# Designing a nanobody against thioredoxin

The target is thioredoxin: MYTELTEDTLQNIVNDNEKVVVQYGATWCGNCRIMKPKFKKLAAENEEIPFLYVDAEKLPESRKLATVDNLPTFAIFKNGELVNQVQSNQAESLINLFNELH

The starting nanobody, numbered sequentially along its chain: QVQLQESGGGLVQAGSSLRLACAATGSTSGIDLMGWYRQAPGKQRGMVAIILIDGSTYYADSVKGRFTISRDNAKNTVYLQMNSLKPEDTATYYCHAGDSNYLPFLGDKYSYWGQGTQVTVSS

Here is the predicted structure of the unmutated complex.
């Protein structure tokens, strides 16, 4: 299920869910806008898993759960822990990252 | 390396307008966005308006419809037209230039700032 996070509460969400997928972005980021539809599509295909869009500029505590210095960055969490991340504008990279969650 | 110089700040009454300018000098290699951030006392520096090299614009919700960002490529200058000013717009306004793939606050790589210009809006 796709959600845009509005509170700086990503730590709580990753603790409360077995699997979480995150797109870190910003509103002014062009590659983030290109990748958002691809992220939403993957979320619609996996409704049981939280897919969260996190504005890395507005939500600094949620940003700190991964290494986010360029955008977009995608991260996968399992059982409260960061499993892996990728910084890419390619849909294939997002899909390959997601497949690591099993 | 780019240097940014703001101008146009001041003390005005609520409902007034101001126009901020930011002149960029030096190398603009690797820079594809410019914009304005503001910081009120006790608050974090927050985005106000961004303009990308392709002309796309983005605004904070609190200023939409009142503020307009524009660019004069011939002068290498970015402007912020601020209409219908409110006391809550009072802040130091900083010009920012950077790369649209990098967050402005994660170090000094691809992130350039002016010295700031004060805008004070009295009721």
């Amino acid at each position: 299920m796709y959600t845009e996070l509005t509170e700086d509460t990503l730590q709580n969400i990753v603790n409360d869910n077995e699997k979480v997928v995150v797109q870190y972005g910003a509103t002014w980021c062009g590659n983030c806008r290109i990748m958002k539809p691809k992220f939403k599509k993957l979320a619609a295909e996996n409704e049981e898993i939280p897919f969260l869009y996190v504005d890395a500029e507005k939500l600094p505590e949620s940003r700190k759960l991964a290494t986010v210095d360029n955008l977009p960055t995608f991260a996968i969490f399992k059982n409260g822990e960061l499993v892996n991340q990728v910084q890419s504008n390619q849909a294939e990279s997002l899909i390959n990252l997601f497949n690591e969650l099993h | 390396q780019v240097q940014l110089q703001e101008s146009g700040g001041g003390l005005v009454q609520a409902g007034s307008s101001l126009r901020l300018a930011c002149a960029a000098t030096g190398s603009t290699s690797g820079i594809d966005l410019m914009g304005w951030y503001r910081q009120a006392p006790g608050k974090q520096r927050g985005m106000v308006a961004i303009i990308l090299i392709d002309g796309s614009t983005y605004y904070a919700d609190s200023v939409k419809g009142r503020f307009t960002i524009s660019r004069d490529n011939a002068k290498n200058t970015v402007y912020l037209q601020m209409n219908s000013l409110k006391p809550e717009d009072t802040a130091t306004y900083y010009c920012h230039a950077g790369d649209s793939n990098y967050l402005p606050f994660l170090g000094d790589k691809y992130s350039y700032w002016g010295q700031g210009t004060q805008v004070t809006v009295s009721s």

All structures and changes in binding described here come from computer predictions, not measurements.

## The CDR3 loop

If the binder's CDR3 takes S to N at position 100 and L to Q at position 106, would binding suffer? Yes, it is predicted to weaken. Neither this design nor the starting one has a reliable pose on the target, so contacts cannot explain the loss. The starting sequence remains the best design so far.

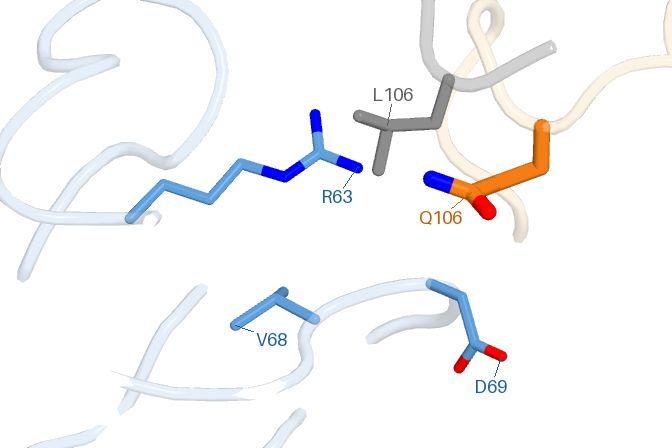
L to Q at position 106 near target R63, V68 and D69, with the old side chain in gray, the new one in orange and target residues in blue. The close-ups each come from a single predicted structure, whose polar contacts are dashed; a bond that most other predictions lack is treated as absent in the text.

Would you expect L to R at position 103 to help the binder engage the target? No, it should hinder engagement, and it is not kept. A hydrophobic side chain becomes a charged one, but the pose is too uncertain to show whether that is the cause.

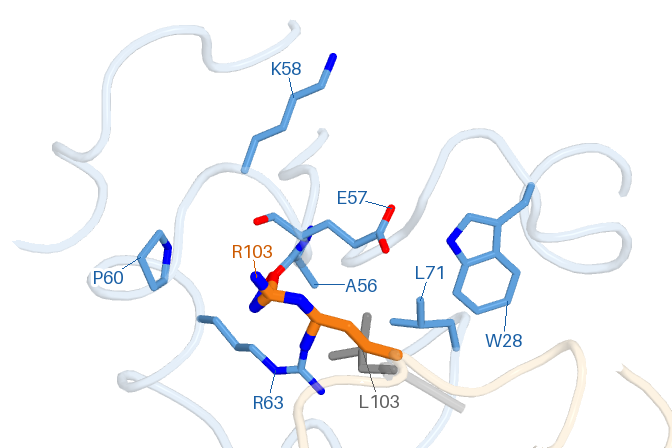
L to R at position 103, with target residues including W28, A56, E57 and L71.

Would a design with N to F at position 101 and L to H at position 106 be preferred over the best design so far? No, the starting sequence is predicted to bind better and stays. Both substitutions add rings to CDR3, but no dependable contacts show what they do.

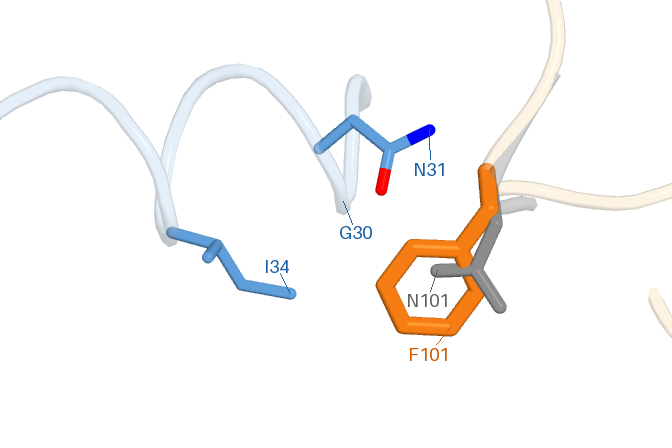
N to F at position 101 near target G30, N31 and I34, with the old binder laid onto the new pose.

If L to A at position 103 and P to V at position 104 are made together, would binding suffer? No, predicted binding holds about steady. Shortening one side chain and removing the proline's constraint still leaves the pose unsettled, so this says little about either position. Neither substitution is kept.

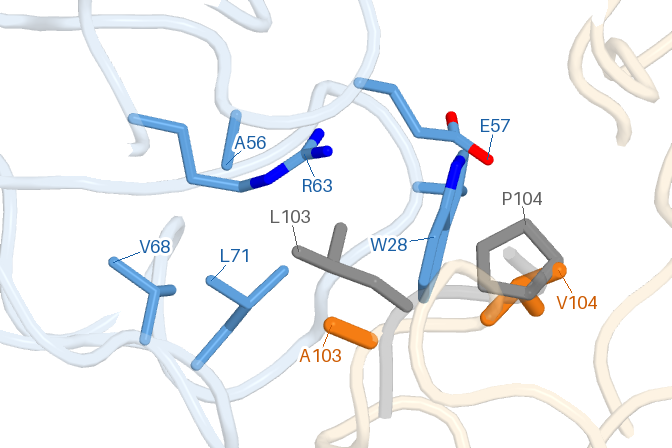
L to A at position 103 and P to V at position 104, with target residues including W28, A56, V68 and L71.

## CDR2 and CDR3 together

Would you expect Y to D at position 58 in CDR2, with L to W at position 106 in CDR3, to help? No, the pair should hinder engagement and is dropped. All three designs that replace binder L106 fare worse, but each has a second substitution and an uncertain pose, so the cause stays open.

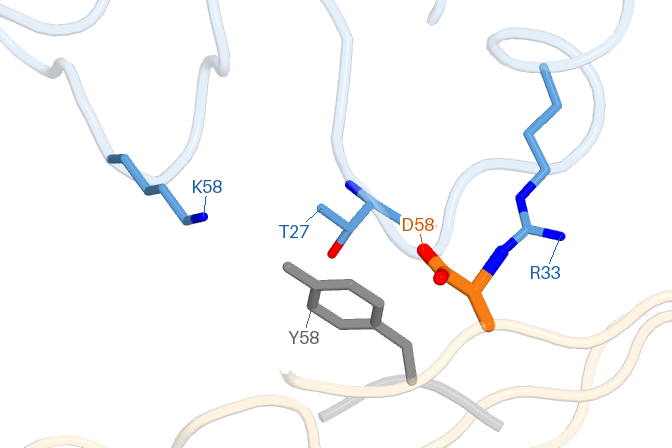
Y to D at position 58, with target T27, R33 and K58.

Would a design with I to P at position 50 in CDR2 and Y to R at position 102 in CDR3 be preferred? Yes, it is predicted to bind far better and becomes the best design so far. A well-defined pose now appears. Binder P50 rests against target W28, and binder R102 hydrogen-bonds to target N70. Proline rings pack well on aromatic side chains, and arginine offers hydrogen-bond donors on a long reach. Either substitution, or both, could account for the gain.

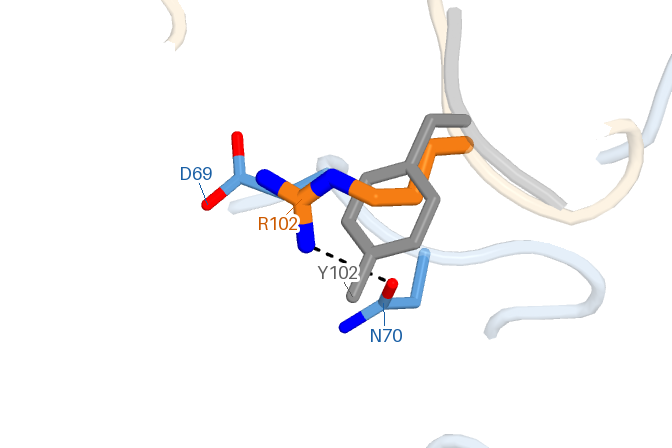
Y to R at position 102, with target D69 and N70.

## Around target W28 and its neighbors

If P to E at position 104 is made in CDR3, would binding suffer? Yes, predicted binding falls sharply, so proline stays. Binder P104 packs against target W28, whereas the glutamate design has no reliable pose. A charged side chain probably suits this aromatic surface poorly, and the loop may also need proline's rigidity to hold its bound shape.

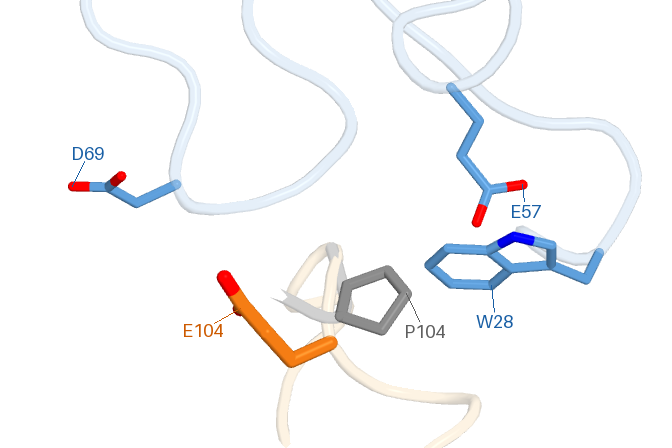
P to E at position 104, with target W28, E57 and D69.

Would you expect L to M at position 103 to help? Yes, it should, and this becomes the best design so far. Binder L103 lies against target W28, A56, V68 and L71. Methionine keeps the last three, gives up W28 and adds packing with target E57 and D69. The backbone-to-backbone hydrogen bond with D69 survives, although binder F105 stops touching that residue. An unbranched, flexible side chain may fit this largely hydrophobic patch more easily.

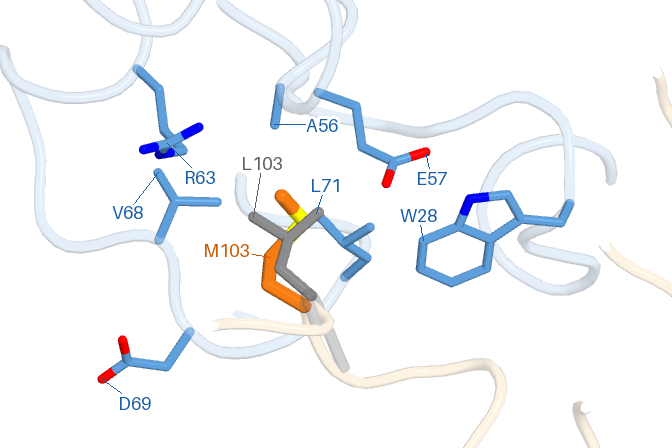
L to M at position 103, with target residues including A56, E57, V68, D69 and L71.

Would a design with L to E at position 52 in CDR2 and N to M at position 101 in CDR3 be preferred? No, the best design so far is predicted to bind far better and stays. Binder L52 only grazes target W28 and R33, while binder N101 hydrogen-bonds to target N31 and pairs backbones with target L71. After the substitutions, the pose is uncertain. Losing the asparagine's amide is a plausible cause, though the new charge at 52 may contribute.

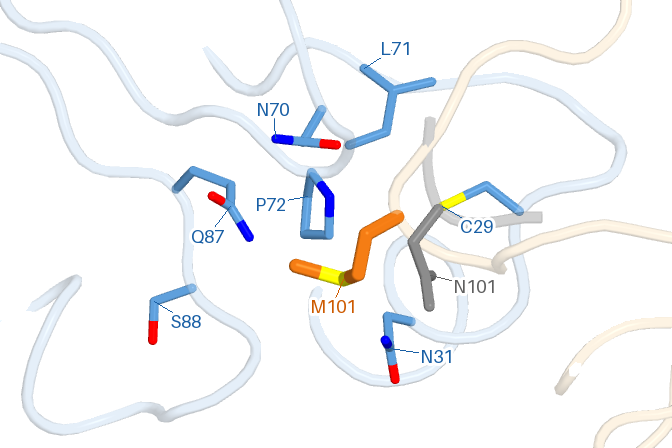
N to M at position 101, with target residues including N31, N70, L71 and Q87.

If L to W at position 52 and R to D at position 102 are made, would binding suffer? Yes, the predicted loss is large, and both are discarded. A bulky ring replaces the binder's lightly touching leucine, and a short acid replaces the arginine bonded to target N70. No reliable pose remains. Aspartate might be repelled by target D69, or tryptophan might crowd the interface.

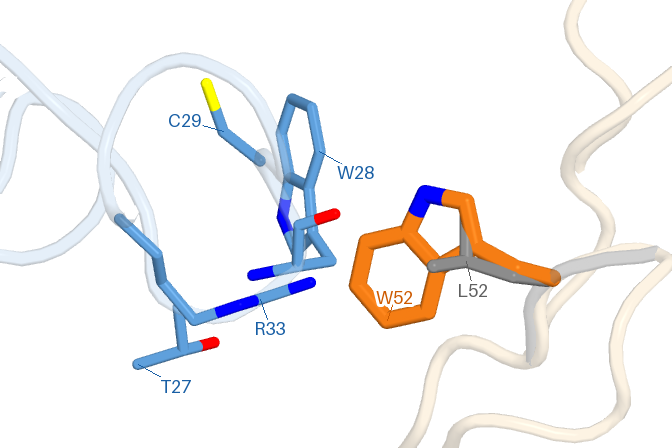
L to W at position 52 near target T27, W28, C29 and R33, with the variant laid onto the earlier design's pose.

## The polar contacts of CDR3

Would you expect T to I at position 28 in CDR1, with F to N at position 105 in CDR3, to help? Yes, the pair should help, and both join the best design so far. Binder position 28 has no lasting target contact either way. Binder F105 leans on target R63, whereas N105 hydrogen-bonds to both R63 and D69, as suits an amide that can accept and donate. Binder M103 also gains packing on target W28 and R63, and framework M47 on target E57. The contacts point toward position 105, though this design does not isolate it.

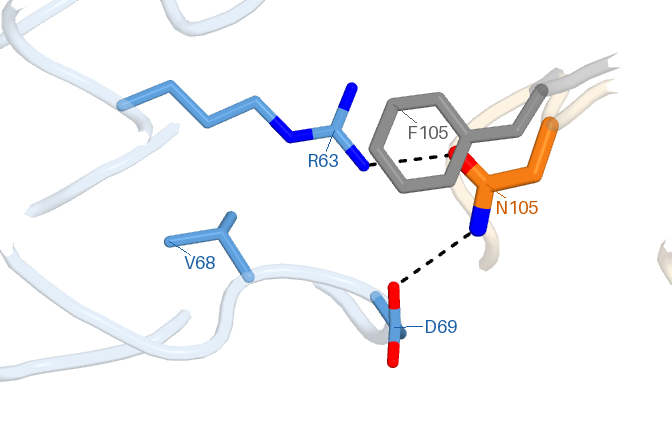
F to N at position 105, with target R63, V68 and D69.

Would a design with S to A at position 100 and N to I at position 101 be preferred? No, it is predicted to bind far worse and is set aside. Binder S100 only brushes target W28 and C29, while A100 makes a backbone hydrogen bond to target N31. Binder I101 gives up the asparagine's bonds to target N31 and L71 for a backbone bond to N70 and packing on Q87.

The pose shifts too. Binder Y37 leaves target E57 for the backbone of W28, and binder L33 loses its packing on W28. Binder D32 reaches target N89, and binder M47 meets target R33, but these gains apparently do not compensate. N101 may help hold the loop in register, although it is never changed alone.

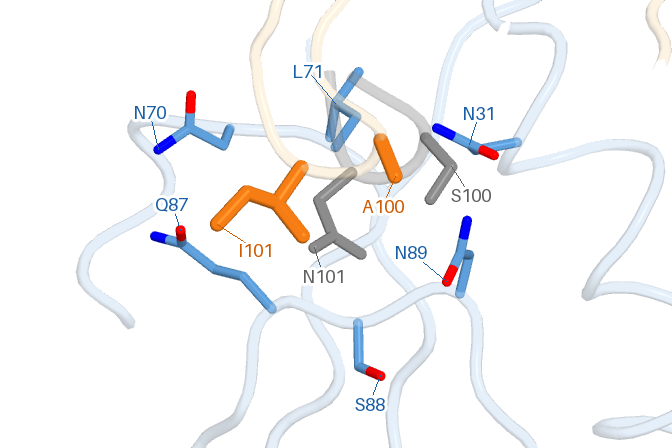
N to I at position 101 and S to A at position 100 near target residues including N31, N70, L71 and Q87, with the old binder laid onto the new pose.

If L to M at position 52 and R to K at position 102 are made, would binding suffer? Yes, predicted binding drops steeply, and neither is kept. The local contacts look much the same: binder M52 skims target W28 as leucine does, and binder K102 still hydrogen-bonds to target N70. However, binder N105 loses its bonds to target R63 and D69. That may explain the drop, but it is unclear which conservative substitution causes it.

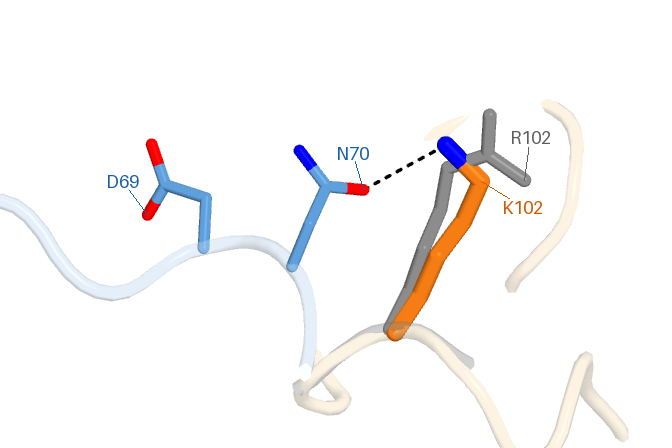
R to K at position 102, with target D69 and N70.

Would you expect L to Y at position 52 and N to L at position 105 to help? No, they should greatly hinder engagement and are dropped. The pose becomes unreliable. A leucine side chain at binder position 105 cannot hydrogen-bond to target R63 or D69, and tyrosine may fit poorly where binder L52 just reaches target W28. Every replacement of L52 accompanies a large loss, but always alongside a change to a hydrogen-bonding CDR3 residue.

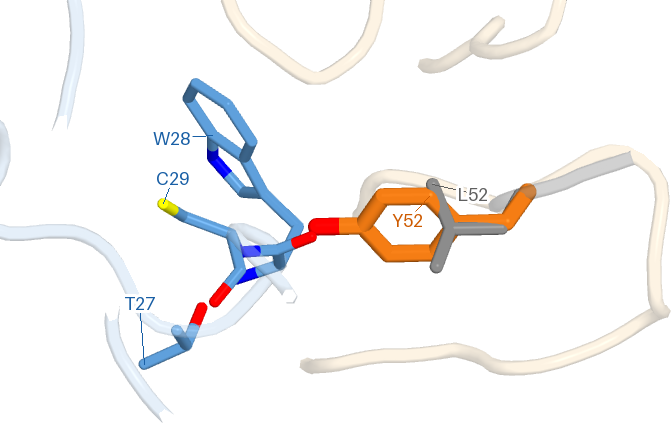
L to Y at position 52 near target T27, W28 and C29, with the variant laid onto the earlier design's pose.

## CDR1 and CDR3 side chains

Would a design with L to K at position 33 in CDR1 and S to N at position 111 in CDR3 be preferred? Yes, it is predicted to bind better and becomes the best design so far. Binder K33 packs against target W28 just as leucine does, and binder position 111 makes no persistent contact before or after. Lysine can lay its carbon chain along a tryptophan ring and offer it a positive charge, but the contacts alone do not explain the gain.

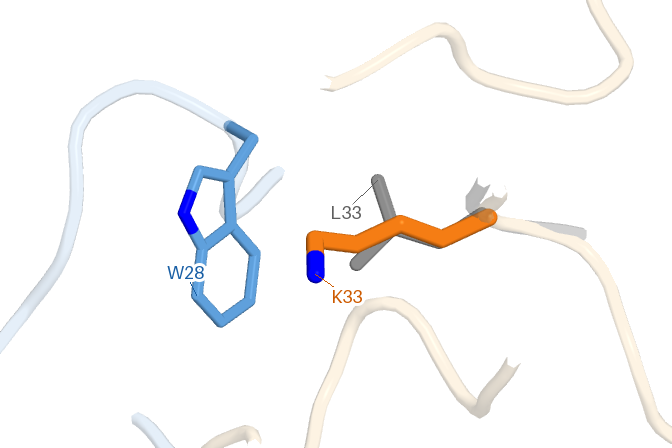
L to K at position 33, with target W28.

If N to A at position 105 is made, would binding suffer? Yes, it is predicted to weaken, so asparagine stays. Binder N105 hydrogen-bonds to target R63 and D69, while alanine holds no steady contact. This single substitution supports the idea that the amide matters, consistent with the designs carrying phenylalanine or leucine here.

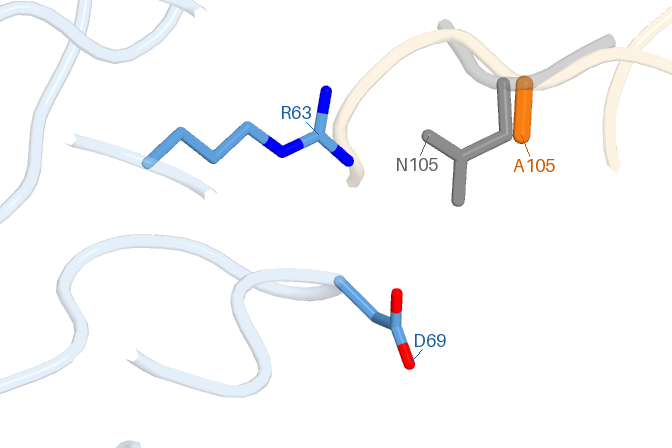
N to A at position 105, with target R63 and D69.

## What thioredoxin wants from a binder

The best design overall carries I28, K33, P50, R102, M103, N105 and N111. It has a confidently modelled interface and is predicted to bind far better than the start.

Its sequence is: QVQLQESGGGLVQAGSSLRLACAATGSISGIDKMGWYRQAPGKQRGMVAPILIDGSTYYADSVKGRFTISRDNAKNTVYLQMNSLKPEDTATYYCHAGDSNRMPNLGDKYNYWGQGTQVTVSS

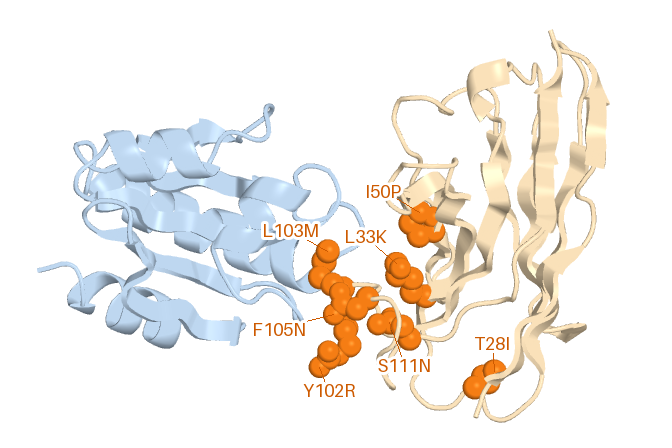
The whole final complex, with the target in pale blue, the binder in pale orange and side chains that differ from the start as orange spheres.

The predictions favor surrounding target W28 with side chains that pack well against a ring: binder K33, P50, Y58, M103 and P104. Binder Y58 also touches target T27 and hydrogen-bonds to target R33. The flexible, hydrophobic M103 extends across target A56, E57, R63, V68, D69 and L71. From the framework, Y37 and M47 pack on target E57, with Y37 adding a hydrogen bond.

Around this packing, the predictions favor specific polar partners in CDR3: asparagine at 101 for target N31, arginine at 102 for target N70, and asparagine at 105 for target R63 and D69. The backbones of binder positions 101 and 103 also pair with target L71 and D69, respectively.

The clearest substitutions to avoid are glutamate at 104 and alanine at 105, along with arginine at 103, tested only before a pose emerged. Nonpolar residues at 101, aspartate or lysine at 102, and replacements of L52 or L106 are also disfavored, though only on the evidence of paired substitutions.